The target is a SiaC family regulatory phosphoprotein domain-containing protein from Campylobacterales.

Target sequence: MNLFHMEQTKFTPEVFLDPEKMEMKFIGKSYPENAFEFYMPILDWIHEFFQKKNHETIKVNFEIVYFNSSSSKVFFDIFDLFEEAQADGSHIVINWIYDSDNDTAEEAGEDFRDDFENLTINLIGK

Starting antibody Fv, with heavy (H:) and light (L:) chains each numbered sequentially: VH: QVQLVQSGAEMKKPGASVKVSCKASGYTFTSRSIHWVRQAPGQGLEWMGWIRPRNGKTNYAQKFQDWVTMTRDTSINTAYMELRLRSDDTAVYYCARKRKRVKLRAGADWGQGTLVTVSS VL: DIQMTQSPSFLSASVGDRVTITCRASQGDGFFSAWYQQKPGKAPKLLIYANDELYRGVPSRFGGSGSGTEFTLTISSLQPEDFATYYCQQYNFKYSTFGPGTKVEIK

A model of the two together, with the target as the first chain:
Amino acid sequence: MNLFHMEQTKFTPEVFLDPEKMEMKFIGKSYPENAFEFYMPILDWIHEFFQKKNHETIKVNFEIVYFNSSSSKVFFDIFDLFEEAQADGSHIVINWIYDSDNDTAEEAGEDFRDDFENLTINLIGK
Amino acid sequence: QVQLVQSGAEMKKPGASVKVSCKASGYTFTSRSIHWVRQAPGQGLEWMGWIRPRNGKTNYAQKFQDWVTMTRDTSINTAYMELRLRSDDTAVYYCARKRKRVKLRAGADWGQGTLVTVSS
Amino acid sequence: DIQMTQSPSFLSASVGDRVTITCRASQGDGFFSAWYQQKPGKAPKLLIYANDELYRGVPSRFGGSGSGTEFTLTISSLQPEDFATYYCQQYNFKYSTFGPGTKVEIK
């Protein structure tokens, strides 16, 4: 699999998916006009990545400053893929990184951790 | 099967407090927030706030901020809503939670409701 | 604080009619919508969540649509058991607000 990289825009995050380093990064704002269209290639990449078993820990960083409800729906879909992969033997650590002044992002992180009790989701206020 | 079973009806005077219980079963109590919603007779639904049972954190609607206290006891899987009553607080009080594995914070499972009547 | 309106406040309809109920909110950015059915003396039942997702066990004649500040509930062919009061809700990870309700009656 090849490294996947999308540059940050005013309305969409930087996405960095590194199959060699076992790292996934989402940084910036997520306010796409069509969240399914933006995230479809990302979901496809993640799904393909987990088709092969890997014993190394996969590190996932979400540092999303602001996001809309359609992006939130996609985040649930991404976490569903992670939960399926972990049930199938993958080891995944997720860092939900938020601005300490952003109450909505903090509560979203709490809700993801509650909903996905089998995932390791670290809440990191900065 | 998820169940939220609430305490029975109460009759109170203005200035008294009421503490309504909501006992949860059929799921891991600490894994879901409990929301409280009331409905005055013949009126619509009014969201009061939520409690996160894992850590006891609460968030109240602004209208209720100084009047309501939400608590829980994780040893008996029970959430509580305590309200300092005024004459216009007659309502049915509901507890509700969301279901797991669904992209929602909407109330999927509701208690049966507790009628609190405030009469002078 | 989100202000919500819901239209109509009530409607009369016949079995088989198509029914549309609309909610408008003072802001919609970052919020989901949901729809509930309530019959007298009963707790509300969730119909639609996350804007357009049908809750499990809800008949397919119910549908949700819309985005931003305006969203709708549609009942494609009204059935006798659908005469009830319908509430919209707007919510995010922290806050929630209900619409004032729409009563659907037999005519």

All structures and binding effects described here are computed predictions, not experimental measurements.

## Design 1: H:K103W/L:F32Q/L:D52E/L:F93V

In CDR-H3, H:K103 lies against the target's K73 and F76 and forms a salt bridge with D77 (target residues carry no prefix). L:F32 rests on S69 and K73, L:D52 pairs with K73, and L:F93 sits among S72, F76, E107, A108 and D111.

Predicted binding is weaker than for the starting design. The model cannot place the variant reliably, so there are no new contacts to read. Losing both phenylalanines plausibly costs packing, but any of the changes could be responsible.

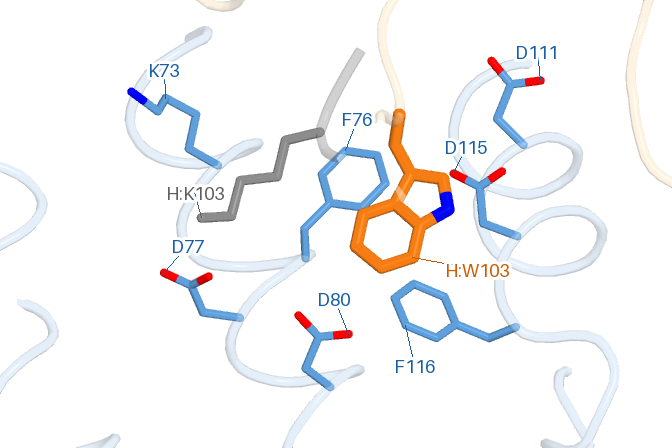
H:K103W overlaid on the earlier pose near K73, F76 and D77, with the old side chain in gray, the new one in orange and target residues in blue. In every panel, a dashed line is a polar contact in that particular model; the text follows the consensus of the predictions, so the two can differ.

## Design 2: H:V102H/H:G107A

Neither of these CDR-H3 residues has a steady contact with the target in the starting design.

Predicted binding is sharply reduced, and no dependable complex emerges. Lost contacts cannot explain this. One possibility is that the loop needs glycine's backbone freedom at H:107, or has no room for histidine at H:102.

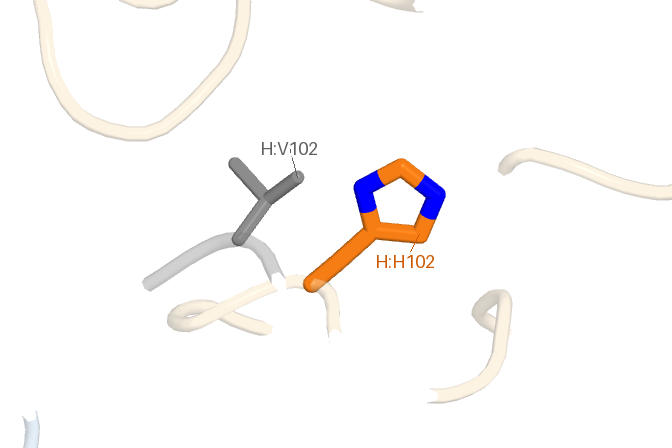
H:V102H, with no target residue close enough to be drawn.

## Design 3: H:S31R/H:R52Y

H:S31 in CDR-H1 only grazes D114 and E117. H:R52 in CDR-H2 forms salt bridges with E107, D111 and D114 and lies against E110, all on one acidic helix.

The pair is predicted to weaken binding severely, leaving the pose uncertain. Tyrosine cannot balance a cluster of carboxylates as arginine can, and a new positive charge at H:31 apparently does not make up for it.

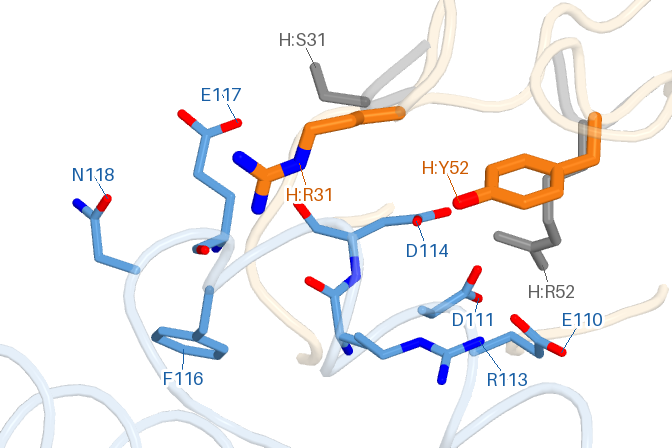
H:R52Y and H:S31R overlaid on the earlier pose, near E110, D111, D114 and E117.

## Design 4: H:K103P/L:Y55Q

Still on the starting design, H:K103 touches K73 and F76 and pairs with D77. L:Y55 in CDR-L2 makes no regular contact.

Predicted binding improves, and this becomes the best design so far. H:P103 sits against S72 and F76, while L:Q55 stays out of contact. The backbone of H:R101 gains a hydrogen bond to D115. Meanwhile, the H:K100 salt bridge to E117 disappears, as do the hydrogen bonds from H:R32 to D114 and from L:A50 to K73.

Proline may offer F76 a compact nonpolar surface, stiffen the loop and remove a positive charge from beside K73. Its share of the gain cannot be separated from that of L:Y55Q, and both are carried forward.

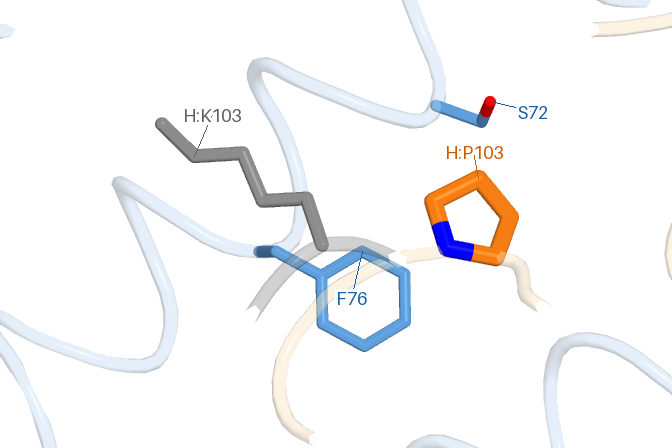
H:K103P beside S72 and F76, with the old binder overlaid on the new pose.

## Design 5: H:W50N

The indole ring of H:W50 in CDR-H2 rests against E107.

Predicted binding is essentially unchanged, and the change is not kept. Asparagine makes no lasting contact, while L:K94 now leans on E107. The tryptophan's packing seems dispensable, perhaps because a neighbor can cover the same glutamate.

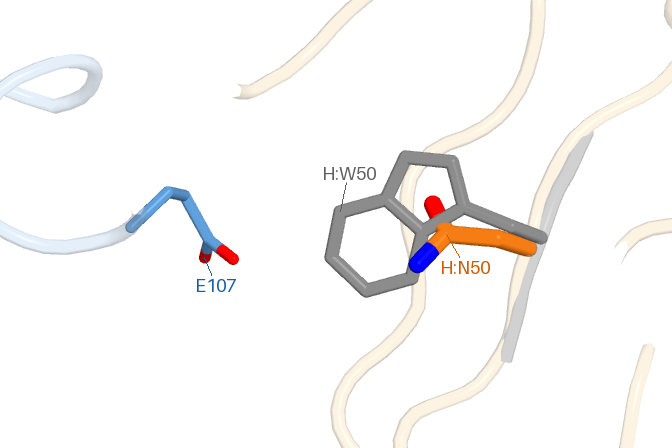
H:W50N next to E107.

## Design 6: H:L104G/H:A108S/L:G30D/L:K94R

In CDR-H3, H:L104 brushes D111 and H:A108 has no steady partner. L:G30 lightly touches S69, and L:K94 in CDR-L3 lies against D103 and forms a salt bridge with it.

This design outperforms design 4 in silico and becomes the best so far, with all four changes kept. L:R94 retains the D103 salt bridge and also reaches T104. L:D30 skims Y31, F67, N68 and S69, while H:G104 remains marginal and H:S108 makes no firm contact. The backbone hydrogen bond from L:F31 to S69 is lost.

Arginine's broad, flat tip may cover the D103 end of the helix better than lysine does, though no change here is tested alone.

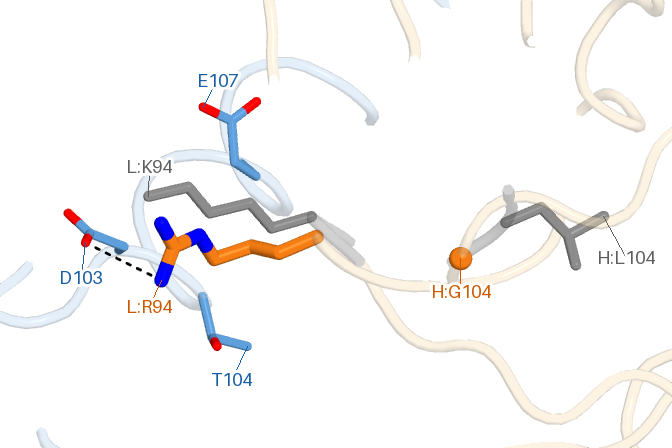
L:K94R and H:L104G, with D103, T104 and E107.

## Design 7: H:P103K/L:D30Q/L:F31W/L:E53M

H:P103 now nestles against S72, K73 and F76. L:D30 lightly touches Y31 and F67 through S69, L:F31 grazes S69, and L:E53 lies along K73 in a salt bridge.

Predicted binding is far weaker than for design 6, with no trustworthy pose. Restoring lysine at H:103 while removing the charge of L:E53 would make the surroundings of K73 less welcoming. The bulkier tryptophan may also contribute.

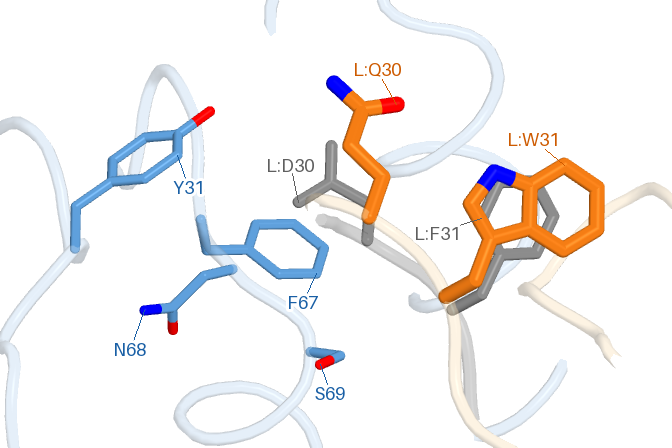
L:D30Q and L:F31W overlaid on the earlier pose, near Y31, F67, N68 and S69.

## Design 8: H:R52G/L:F31L

H:R52 engages E107, E110, D111 and D114, whereas L:F31 has only a glancing contact with S69.

These changes are predicted to impair binding heavily. H:G52 loses hold of the helix, and L:L31 grazes S69 much as phenylalanine did. Elsewhere, H:R54 ends up near the like-charged R113, packing loosens at D115 and K73, and L:R94 picks up contact with E107. The missing arginine is the likeliest cause, since it leaves the acidic cluster without its central partner.

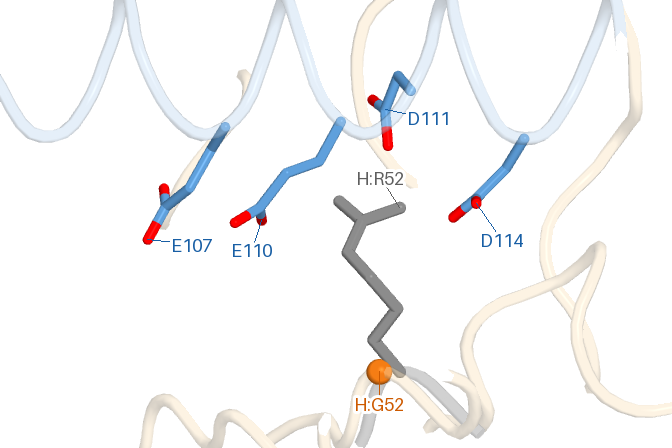
H:R52G facing E107, E110, D111 and D114.

## Design 9: H:R52N/H:K98S

Alongside H:R52 and its salt bridges to E107, D111 and D114, H:K98 in CDR-H3 lies against D111 and pairs with D115.

Predicted binding drops steeply, and the model finds no convincing arrangement. Asparagine and serine can form hydrogen bonds, but both are short and neutral. Polarity alone is probably not enough for this helix.

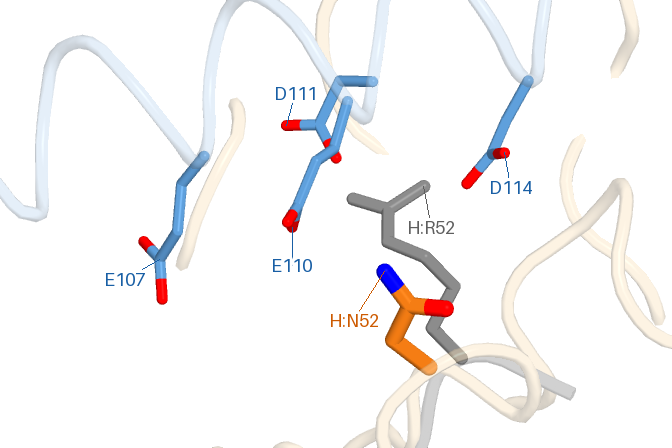
H:R52N with E107, E110, D111 and D114.

## Design 10: L:F32V/L:D52L

Both residues meet K73. L:F32 in CDR-L1 rests on it and on S69, and L:D52 in CDR-L2 supplies a salt bridge.

The variant underperforms design 6 in silico by a wide margin. The pose shifts, L:V32 only brushes S69, and L:L52 has no stable contact. Lysine is well served by a flat ring along its carbon chain and an acid at its tip, so removing both probably undoes the light chain's grip here.

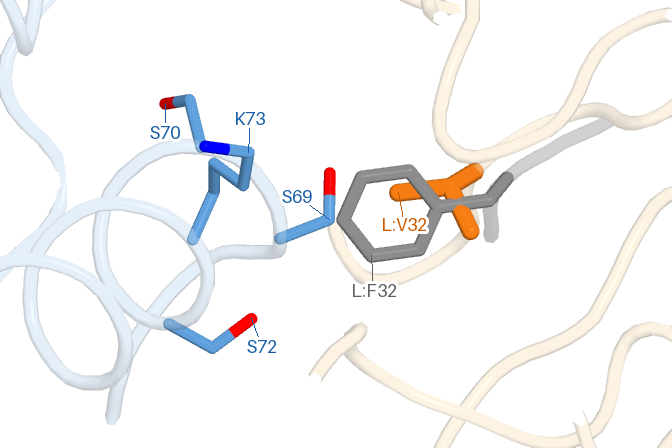
L:F32V near S69, S72 and K73.

## Design 11: H:R52I/H:R54H

These CDR-H2 arginines share D114 as a salt bridge partner, and H:R52 also engages E107, E110 and D111.

Predicted binding is reduced. H:I52 keeps only the packing against E110, and H:H54 just reaches R113 and D114. L:R94 takes over a salt bridge to E107 as H:R105 loses one, and L:F93 leaves T104.

The lost charges are the probable cost. The remaining packing and the help from L:R94 may explain why the decline is milder than in the earlier H:R52 variants.

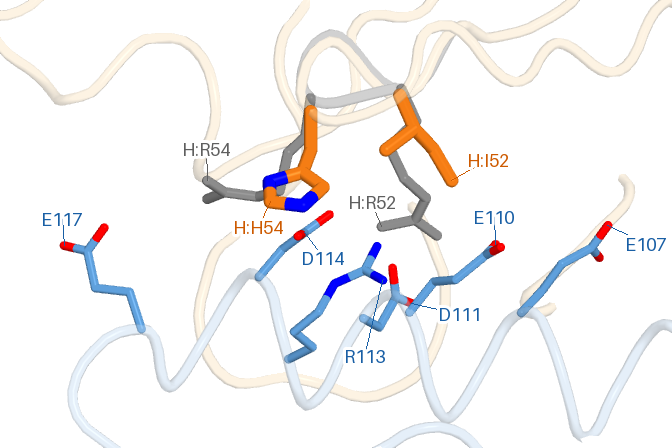
H:R52I and H:R54H along E107, E110, D111, R113 and D114.

## Design 12: H:V102I

H:V102 sits at the edge of the interface, in light contact with F76 and D115.

Predicted binding stays about the same, so valine remains. Isoleucine makes the same faint contacts, suggesting that an extra methylene group fits but finds nothing useful to fill.

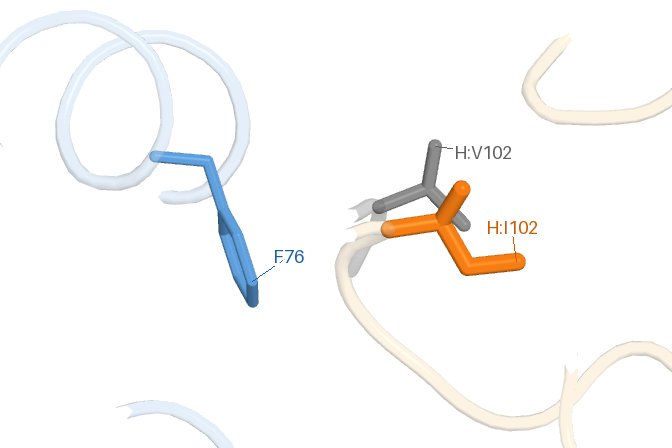
H:V102I beside F76.

## Design 13: H:R101K/H:P103S/L:F32L/L:A50T

H:R101 forms salt bridges with D80 and E83, hydrogen-bonds with D115 and lies against D115 and F116. H:P103 covers S72, K73 and F76, L:F32 rests on S69 and K73, and L:A50 grazes K73.

Predicted binding is much weaker, and the complex cannot be modelled with confidence. Lysine keeps the charge at H:101 but may not span as many partners as arginine. The proline and phenylalanine rings disappear too, so the cause remains unresolved.

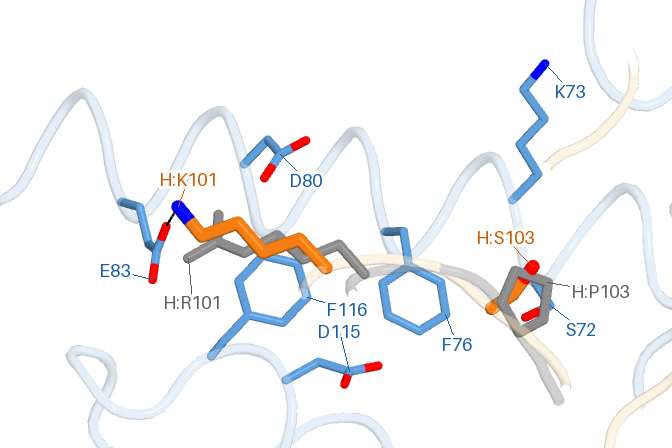
H:R101K and H:P103S with S72, F76, D80, E83, D115 and F116.

## Design 14: H:T30S/L:F32Y/L:A50S/L:R94Y

H:T30 and L:A50 make slight contact with D114 and K73, respectively. L:F32 lies on S69 and K73, and L:R94 pairs with D103 and touches T104.

Predicted binding is about level with design 6, which stays the best so far. L:Y32 keeps the S69 packing and hydrogen-bonds to S72 and the S69 backbone. L:Y94 gives up the salt bridge but rests on D103 and E107. H:S30 still skims D114, L:S50 falls out of contact, and L:E53 no longer lies along K73.

Gains and losses may cancel. Tyrosine appears acceptable at both light chain positions, at least in combination.

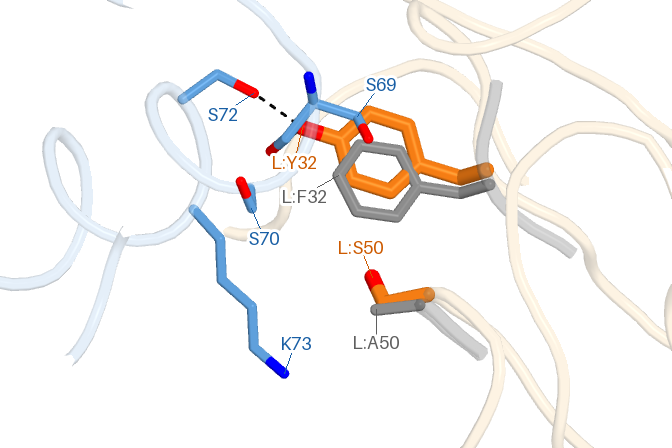
L:F32Y and L:A50S near S69, S72 and K73.

## Design 15: H:R52H/H:R54P/H:V102R/L:E53R

H:R52 and H:R54 form salt bridges to the acidic helix, H:V102 brushes F76 and D115, and L:E53 pairs with K73.

The set is predicted to weaken binding greatly, and no reliable pose is found. Charge mismatch is a likely reason: the acidic helix loses positive partners, while K73 would face an arginine in place of a glutamate. Proline could also distort CDR-H2.

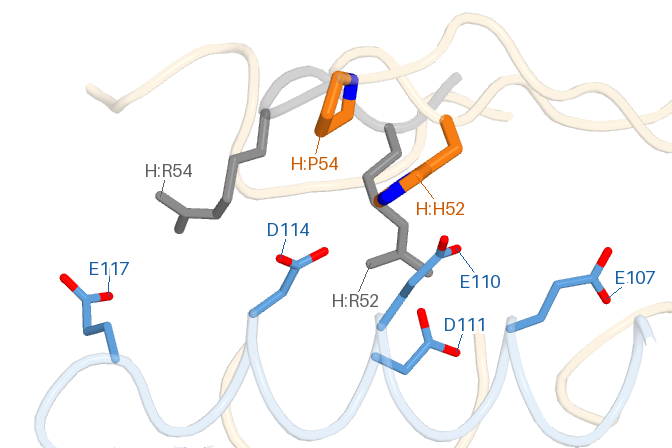
H:R52H and H:R54P with E107, D111, D114 and E117.

## Design 16: H:R32S

H:R32 in CDR-H1 originally bonded to D114 and D115, but in design 6 it has no steady contact with the target.

Predicted binding is stronger, and the change is kept. H:S32 only grazes D114. H:K100 trades packing against D115 for a salt bridge with it, and L:F93 loses its contact with D111.

This is a lone change, so the gain belongs to it. An unpaired arginine may have crowded or repelled nearby basic residues, and removing it could free H:K100 to engage D115.

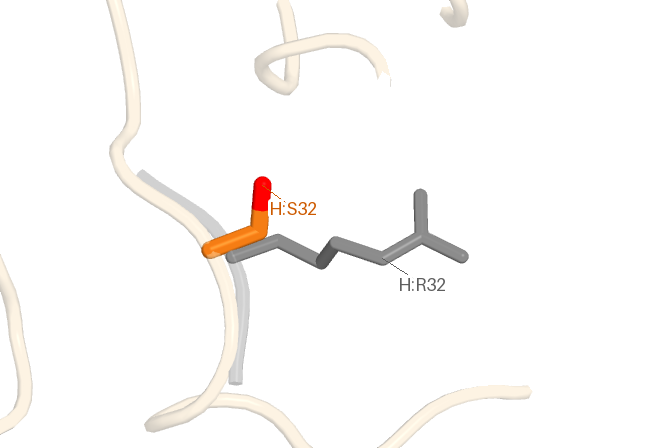
H:R32S, with no target residue near enough to be drawn.

## What this target wants from a binder

Design 16 is the best overall, with a confidently modelled interface and much stronger predicted binding than the start. It carries H:R32S/H:K103P/H:L104G/H:A108S/L:G30D/L:Y55Q/L:K94R.

Final sequence: VH: QVQLVQSGAEMKKPGASVKVSCKASGYTFTSSSIHWVRQAPGQGLEWMGWIRPRNGKTNYAQKFQDWVTMTRDTSINTAYMELRLRSDDTAVYYCARKRKRVPGRAGSDWGQGTLVTVSS VL: DIQMTQSPSFLSASVGDRVTITCRASQGDDFFSAWYQQKPGKAPKLLIYANDELQRGVPSRFGGSGSGTEFTLTISSLQPEDFATYYCQQYNFRYSTFGPGTKVEIK

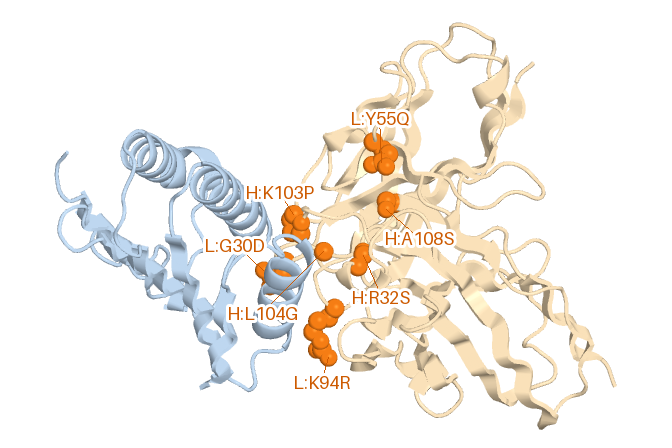
The final complex, with the target in pale blue, the binder in pale orange and side chains that differ from the start as orange spheres.

The predictions favor long, positive side chains along the target's acidic stretch from D103 to E117. H:R52 has the strongest case: it spans E107, D111 and D114, and every design replacing it underperforms in silico, although each includes other changes. H:R54, H:K57, H:K98, H:K100 and H:R105 surround it, while H:R101 links D115 and F116 to D80 and E83. At D103, arginine is retained at L:94, though tyrosine appears tolerable.

Around S69 to F76, the predictions favor acids at L:52 and L:53 to meet K73, an aromatic ring at L:32 over S69, and nonpolar rings at H:103 and L:93 against F76. H:50 tolerates losing its tryptophan, and H:102 accepts valine or isoleucine.

The predictions argue against neutralizing the paired arginines, stripping away the partners of K73 or placing positive charge beside it. Nor is more positive charge always helpful near the acidic helix: at H:32, a small serine is favored over an arginine with no partner.